Antibody swaps against a tail fiber assembly protein

An aspartate stands out among uncharged neighbors on a helix of the target, a tail fiber assembly protein from Enterobacteriaceae. The binding site spans this helix and a proline-rich loop. All structures here are predicted, and each binding verdict comes from scoring those models, with nothing measured.

Target: MSVEVFSEFFSELPPAGKIRIAGPDGLPAWADIPKPSKAELISQAEQQKQRRIDDAMQSISVIQLKLRAGRKLTPDETINLNLTLDYIEAVEATDTSTAPDINWPAIPA

Starting antibody Fv: VH: EVQLQQSGTVLARPGASVKMSCEASGYTFTDYYMHWLKKRPGQGLEWIGTIKPSNGKTSYNQRFKGKAKLTAVTSTSTAYMELSSLTNEDSAVYYCTRNALPNYPIHVFAYWGQGTTLTVSS VL: DIQMTQTTSSLSASLGDRVTISCRASQDIIYRLTWYQQKPDGTVKLLIYYALKLHSGVPSRFSGSGSGTDYSLTISNLEQEDVANYFCQQHSSSPPTFGGGTKLEIK

Predicted structure:
């Protein structure tokens, strides 16, 4: 490897979506970033599912406190609680085997 | 725009079977549950069942188990309902409907087909 | 199955009126009630979901109310385009079930 080739290759940031690898002849080259496996994509989708459930549970935390304290909910609070529970059920039922192409449920507006 | 185009009027004899279609356009067919409803004159709508086109999984109203069979063909974005062992009680208008939101099994029906009239007569 | 009852099968009112259409469930459905409008040409529109929530694009003269087993759809400032059949649906338990409908006419 010439000094000029070495300086150029190692003095530059990788092009977008590329990493440095050993090329033919052992010289530096650019290659695509390895893509996640199907199993890794499904695992990432399962983590996203859990985050969506956790966020939904957090959004009703005050309502949960009111129920534990024996307070009555307003109509809006009761509707929001039940909307959120229906959303959680839909998220739980979402098929992640189609990762990364998942159309996650949205909470009805 | 979302459209559900149903197949035409059917005349059938008792004991026969019929298969009607619901062709979907304007959205991703596999993302939404498709439902079927029955409407007889002077009566309210009855829910027959639902299908998730992405995996073909179905759920039926107990009243229609053995009567109705739901299928879907994703390559043509078409849902089908087959009604078997027809009687006069099966004379009705049948609707296909799509859920308002993707992946919800909850039955809020945002889009409706124009209906398929089935007449069963001896 | 949850029975849905609309005891008024038809209703006649004047332009500009406020009308109320009732729907009763055989058990508590906890606001899991939807209202639909079916125009004379057969097209069906979603009006109200979760008993109280106005669907996107529906005029604000439509509103929902009620709780428990008793729910209502109110149409204020009635317009000619409101001539339709209005029916309710519960989604609290499977199978979803429907009211028999209330036909609204302008006299």
């Amino acid at each position: 490897m010439s000094v000029e080739v070495f300086s150029e290759f190692f003095s530059e940031l990788p092009p977008a979506g590329k990493i440095r690898i050993a090329g033919p002849d052992g010289l530096p080259a650019w290659a695509d970033i390895p893509k996640p496996s199907k199993a890794e994509l499904i695992s990432q989708a399962e983590q996203q599912k859990q985050r969506r459930i956790d966020d939904a549970m957090q959004s009703i935390s005050v309502i949960q406190l009111k129920l534990r304290a024996g307070r009555k909910l307003t109509p809006d609070e009761t509707i929001n609680l039940n909307l959120t529970l229906d959303y959680i059920e839909a998220v739980e039922a979402t098929d992640t085997s189609t990762a990364p192409d998942i159309n996650w449920p949205a909470i009805p507006a | 725009e979302v459209q559900l185009q149903q197949s035409g009027t059917v005349l059938a004899r008792p004991g026969a079977s019929v298969k009607m279609s619901c062709e979907a356009s304007g959205y991703t067919f596999t993302d939404y549950y498709m439902h079927w409803l029955k409407k007889r004159p002077g009566q309210g709508l009855e829910w027959i069942g639902t299908i998730k086109p992405s995996n073909g999984k179905t759920s039926y109203n107990q009243r229609f188990k053995g009567k109705a069979k739901l299928t879907a063909v994703t390559s043509t974005s078409t849902a089908y309902m087959e009604l078997s062992s027809l009687t006069n009680e099966d004379s009705a208008v049948y609707y296909c409907t799509r859920n308002a939101l993707p992946n919800y099994p909850i039955h809020v029906f945002a889009y409706w087909g124009q209906g398929t009239t089935l007449t069963v007569s001896s | 199955d949850i029975q849905m009852t609309q005891t008024t099968s038809s209703l006649s009112a004047s332009l500009g009126d406020r009308v109320t259409i009732s729907c009763r469930a055989s058990q508590d459905i906890i606001y899991r009630l939807t209202w639909y409008q079916q125009k004379p040409d057969g097209t069906v529109k979603l009006l109200i979901y979760y008993a109280l929530k106005l669907h996107s694009g529906v005029p604000s003269r439509f509103s929902g109310s009620g709780s428990g087993t008793d729910y209502s759809l109110t149409i204020s400032n009635l317009e000619q385009e409101d001539v339709a059949n209005y029916f309710c649906q519960q989604h609290s338990s499977s199978p979803p079930t429907f009211g028999g409908g209330t036909k609204l006419e302008i006299k």

HC and LC denote the heavy and light chains, each numbered sequentially. Every mutant is built on, and compared with, the best design so far, the incumbent.

Mutant 1. HC D31S shortens a CDR-H1 aspartate that hydrogen-bonds to target Asn103 and rests against it. In silico the mutant is level with the incumbent, which stays. Serine makes no lasting contact, so that hydrogen bond appears dispensable.

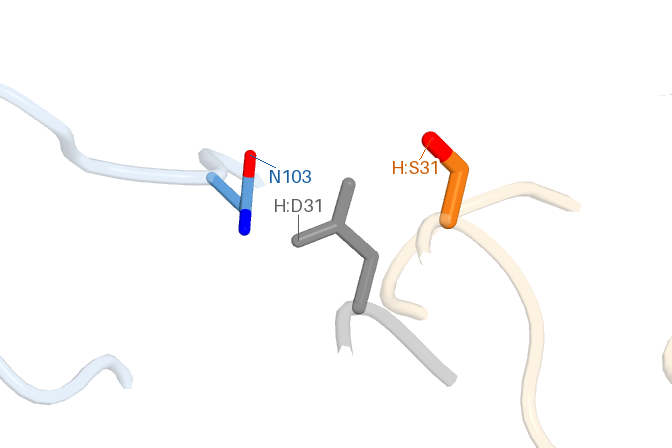
HC D31S near target Asn103, with the old side chain gray, the new one orange and target residues blue. Dashes in these pictures mark polar contacts in a single prediction; the text follows the consensus of the predictions, so the two can differ.

Mutant 2. LC Y50V replaces a CDR-L2 tyrosine that lies against target Ile79 and Leu83 and hydrogen-bonds to Asp86. The predicted result is a tie, and tyrosine remains. Valine loses the bond but keeps both greasy neighbors, suggesting that nonpolar packing is enough here.

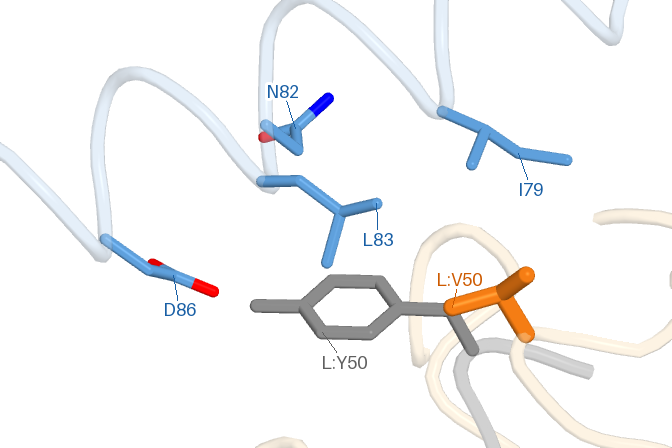
LC Y50V with target Ile79, Asn82, Leu83 and Asp86.

Mutant 3. LC Y50S at the same position accompanies HC Y104D in CDR-H3. HC Tyr104 touches target Asp86, Tyr87, Ala90, Pro105 and Pro108, and hydrogen-bonds to the Ala106 backbone. The pair underperforms severely in silico, and no reliable pose emerges. Losing both rings probably strips away packing, while the new carboxylate may repel target Asp86.

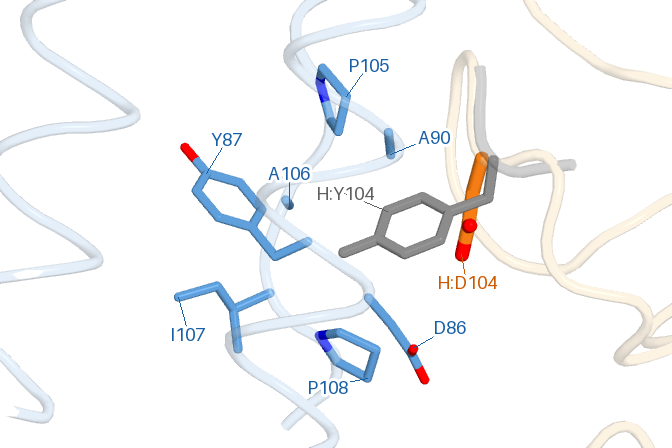
HC Y104D overlaid on the earlier pose, near target Asp86, Tyr87, Ala90 and Pro105.

Mutant 4. HC L101D and H107S alter CDR-H3, and LC L52N alters CDR-L2. HC Leu101 meets target Pro108, HC His107 has no stable contact, and LC Leu52 meets target Ile79. This mutant underperforms in silico. HC Asp101 now touches target Ala106, HC Ser107 stays unengaged, and LC Asn52 hydrogen-bonds to target Asp76. The polar replacements may not repay the lost leucine packing, though no swap is isolated.

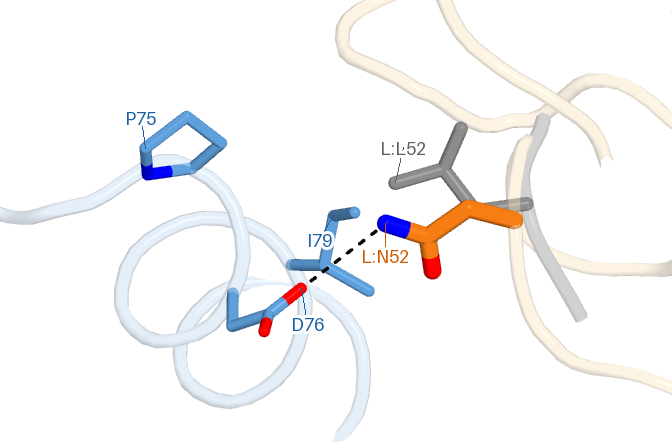
LC L52N with target Pro75, Asp76 and Ile79.

Mutant 5. HC Y104H puts a smaller ring between the target's helix and loop, while HC P105L replaces a proline touching target Ala90. Together they outperform the incumbent in silico, and both carry forward. HC His104 lies against target Tyr87, Ala90 and Pro105, without the tyrosine's hydrogen bond, and HC Leu105 has no regular partner.

LC Tyr50 gains packing with target Asn82 and Asp86, and LC Leu52 reaches Pro75. Meanwhile HC Leu101 leaves target Pro108, and LC Tyr31 leaves Pro75 and Ile79. The antibody seems to reseat itself, and either swap could be responsible.

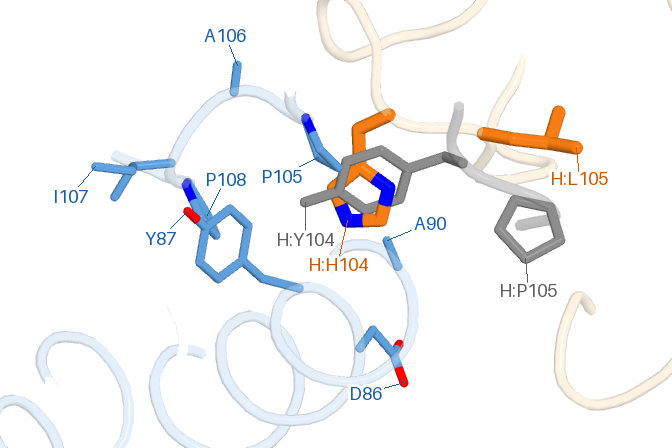
HC Y104H and P105L with target Asp86, Tyr87, Ala90 and Pro105 to Pro108.

Mutant 6. HC P102K and LC K53M come together. In the incumbent, HC Pro102 nestles against target Ala106 with a backbone-to-backbone hydrogen bond, and LC Lys53 touches target Ile79. The combination underperforms by a wide margin in silico, leaving the pose uncertain. Proline may hold CDR-H3 in shape for that bond, but the methionine could also contribute to the drop.

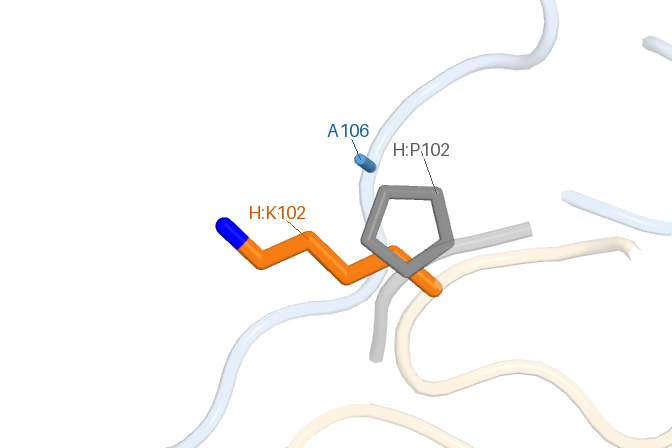
HC P102K beside target Ala106.

Mutant 7. LC Y31E exchanges a CDR-L1 tyrosine resting on target Thr78 for glutamate. In silico, it underperforms heavily and yields no trustworthy complex. This single swap suggests that the helix edge needs the ring's packing, tolerates negative charge poorly, or both.

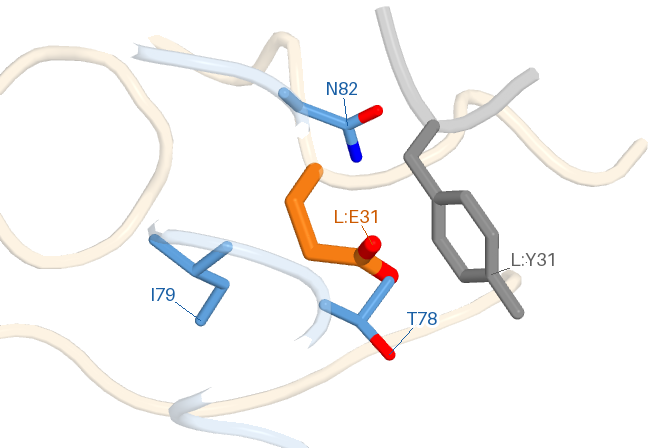
LC Y31E with target Thr78, Ile79 and Asn82.

Mutant 8. HC N103V joins LC R32M and L52F. HC Asn103 touches the target's own Asn103, and LC Leu52 covers target Pro75, Thr78 and Ile79. LC Arg32 packs against and hydrogen-bonds to target Asn82, and forms a salt bridge with Asp86. The trio greatly underperforms in silico, with no dependable pose. Methionine cannot supply the salt bridge, a plausible cause that the other swaps leave unproven.

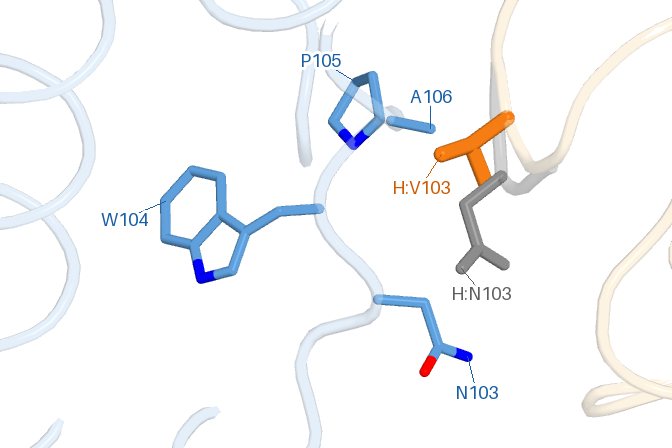
HC N103V overlaid on the earlier pose, with target Asn103, Trp104, Pro105 and Ala106.

Mutant 9. LC H91R lengthens a CDR-L3 residue that only grazes target Asp86. The mutant underperforms sharply in silico, and its placement is unresolved. Although arginine complements aspartate, it may lack room here or repel LC Arg32, which already pairs with that charge.

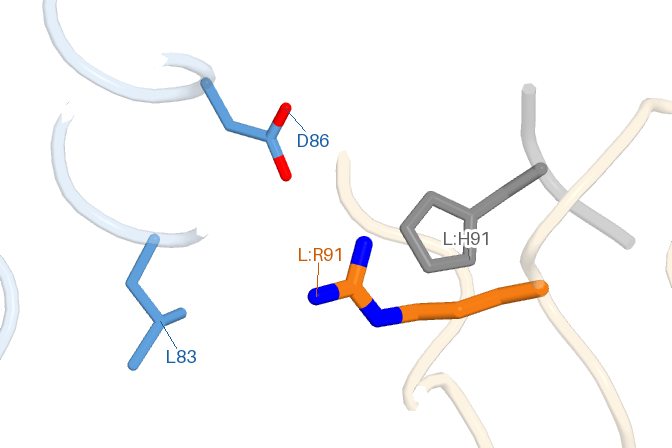
LC H91R with target Leu83 and Asp86.

Mutant 10. HC N103T changes the residue against target Asn103, and HC I106R changes one that brushes target Asp86. In silico the pair falls far below the incumbent, without a credible pose. Another arginine near Asp86 could crowd the site, or the branched threonine could distort CDR-H3.

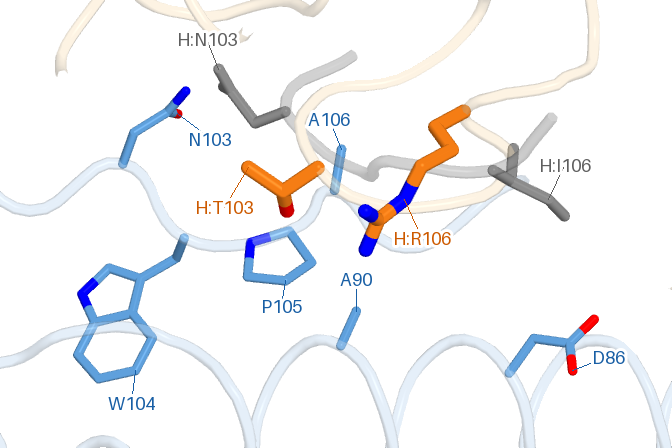
HC N103T and I106R with target Asp86, Ala90 and Asn103 to Ala106.

Mutant 11. HC P102F sets an aromatic ring in place of the proline bonded to target Ala106. It underperforms in silico. Phenylalanine meets target Asn103 instead, and the backbone bond disappears. HC His104 loses target Pro105, and the LC shifts, with Tyr31 and Tyr50 gaining target Ile79 while Tyr50 loses packing on Asp86 and Leu52 leaves Pro75. Proline likely keeps the two loops aligned.

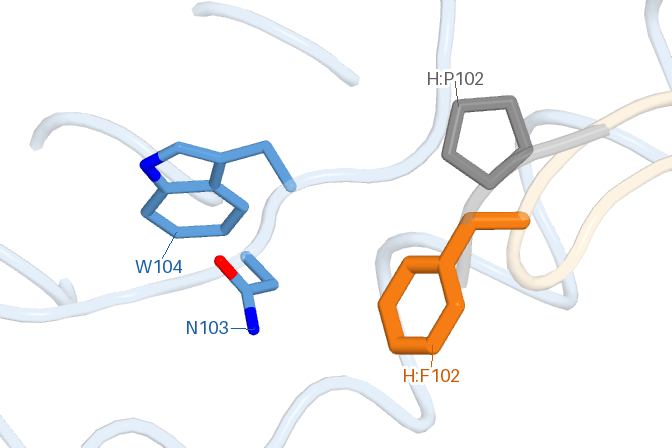
HC P102F with target Asn103 and Trp104, the old binder overlaid on the new pose.

Mutant 12. HC P102L and N103G replace the residues facing target Ala106 and Asn103, and LC Y31W enlarges the ring on target Thr78. This set badly underperforms in silico, and the model cannot place it with confidence. Removing proline while adding glycine probably loosens CDR-H3, though the tryptophan may also fit poorly.

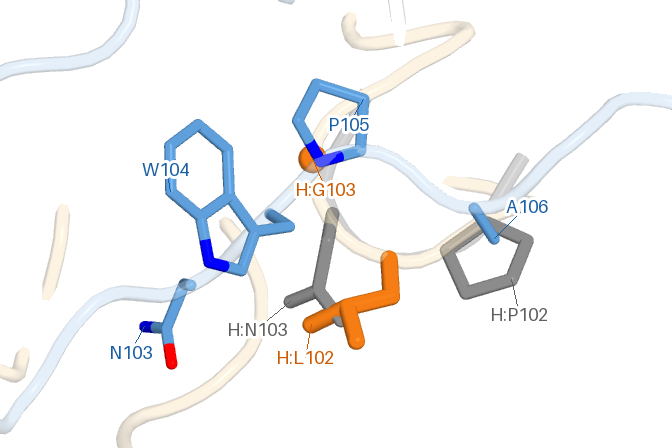
HC P102L and N103G with target Asn103, Trp104, Pro105 and Ala106.

Mutant 13. HC A100P changes a CDR-H3 alanine with no persistent target contact. It outperforms the incumbent in silico and takes its place. The proline also stays clear of the target, and the only added contact is between LC Lys53 and target Leu83. Contacts explain little here, but proline may stiffen the loop in a useful shape.

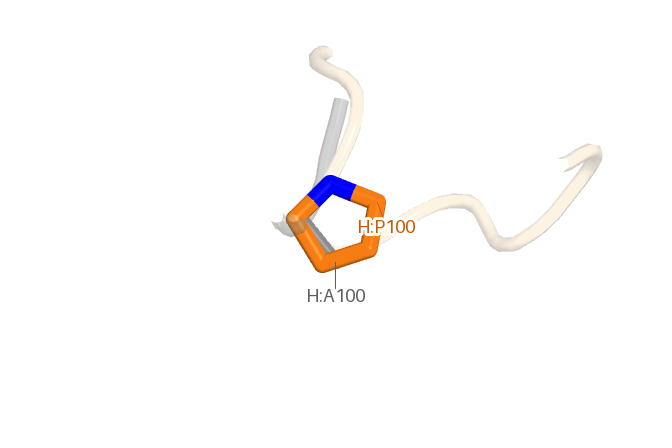
HC A100P, with no target residue close enough to draw.

Mutant 14. HC S54T adds a methyl group to a CDR-H2 serine that skims target Asn103. The mutant and incumbent are about even in silico, so serine stays. Threonine's contact is just as faint, as might be expected at the rim of the site.

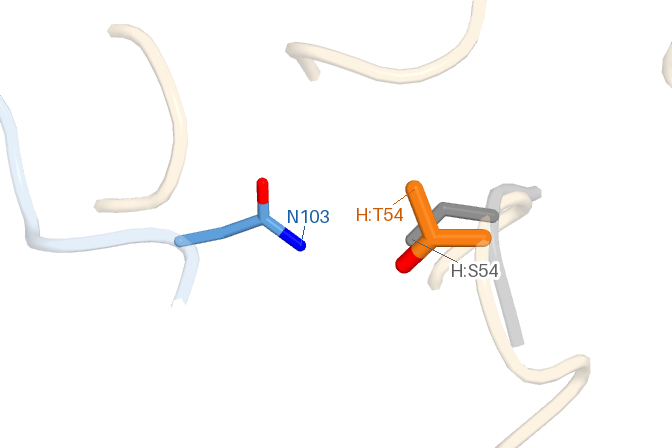
HC S54T near target Asn103.

Mutant 15. LC Y50R and L52Y both face the target helix, where LC Tyr50 contacts Asn82, Leu83 and Asp86, and LC Leu52 contacts Pro75, Thr78 and Ile79. The pair underperforms drastically in silico, with no convincing pose. Added charge near target Leu83 or added bulk near Pro75 could spoil the largely nonpolar fit.

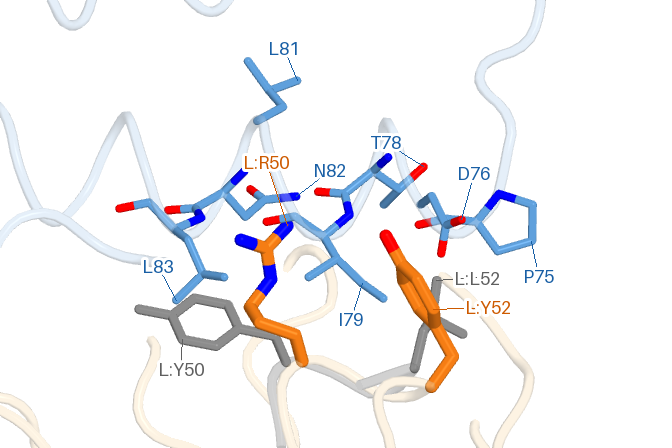
LC Y50R and L52Y overlaid on the earlier pose, with target Pro75, Thr78, Ile79, Asn82 and Leu83.

Mutant 16. HC S54T returns alongside HC H104F and V108I. HC Ser54 skims target Asn103, HC His104 touches target Asp86, Tyr87, Ala90 and Pro105, and HC Val108 has no sustained contact. The mutant outperforms the incumbent in silico, and all three swaps are kept.

HC Phe104 retains the histidine's partners and adds target Leu83 and Pro108, while HC Thr54 remains marginal and HC Ile108 unengaged. HC Leu101 regains target Pro108, LC Arg32 adds a hydrogen bond to the Asn82 backbone, and LC Lys53 releases Leu83. The nonpolar ring plausibly fills the groove better. S54T alone was neutral, but an indirect effect of V108I cannot be excluded.

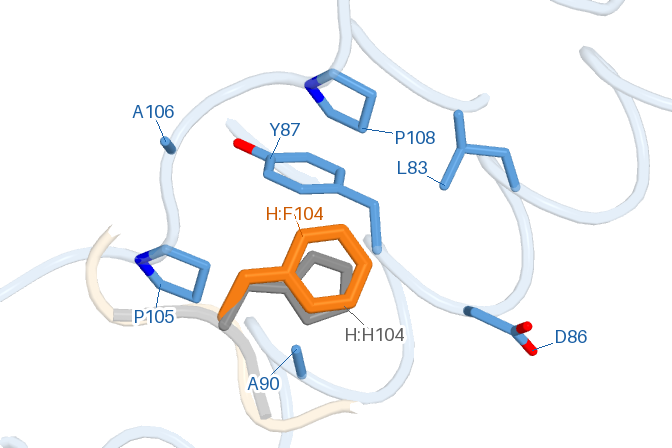
HC H104F with target Leu83, Asp86, Tyr87, Ala90, Pro105, Ala106 and Pro108.

Mutant 16 is the overall best and far outperforms the starting design in silico, with a confidently predicted interface. It carries HC S54T, A100P, Y104F, P105L and V108I, and an unchanged LC.

Final design: VH: EVQLQQSGTVLARPGASVKMSCEASGYTFTDYYMHWLKKRPGQGLEWIGTIKPTNGKTSYNQRFKGKAKLTAVTSTSTAYMELSSLTNEDSAVYYCTRNPLPNFLIHIFAYWGQGTTLTVSS VL: DIQMTQTTSSLSASLGDRVTISCRASQDIIYRLTWYQQKPDGTVKLLIYYALKLHSGVPSRFSGSGSGTDYSLTISNLEQEDVANYFCQQHSSSPPTFGGGTKLEIK

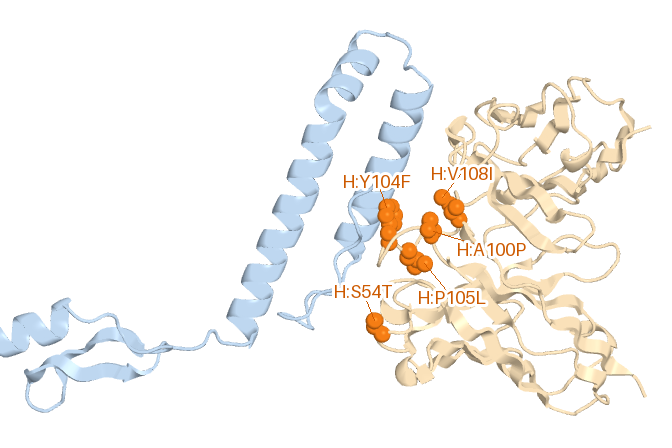
The final complex, with the target pale blue, the binder pale orange and side chains that differ from the start as orange spheres.

For this target, the predictions favor an uncharged ring at HC 104, with phenylalanine in the best design spanning the helix and loop from target Leu83 to Pro108. They favor proline at HC 102 against target Ala106, and at HC 100 away from the target. Along the helix, they support Tyr31 and nonpolar packing at positions 50 and 52 of the LC. LC Arg32 pairs with target Asn82 and Asp86, and HC Leu101 and Asn103 meet the target loop; these seem worth keeping, although none is tested alone. HC 31 and 54 tolerate the small swaps tried.

The predictions disfavor glutamate at LC 31, arginine at LC 91 and phenylalanine at HC 102. Less certainly, because the evidence comes from combined swaps, they also argue against aspartate at HC 101 or 104, further arginines around target Asp86, and polar or bulky replacements for LC Leu52.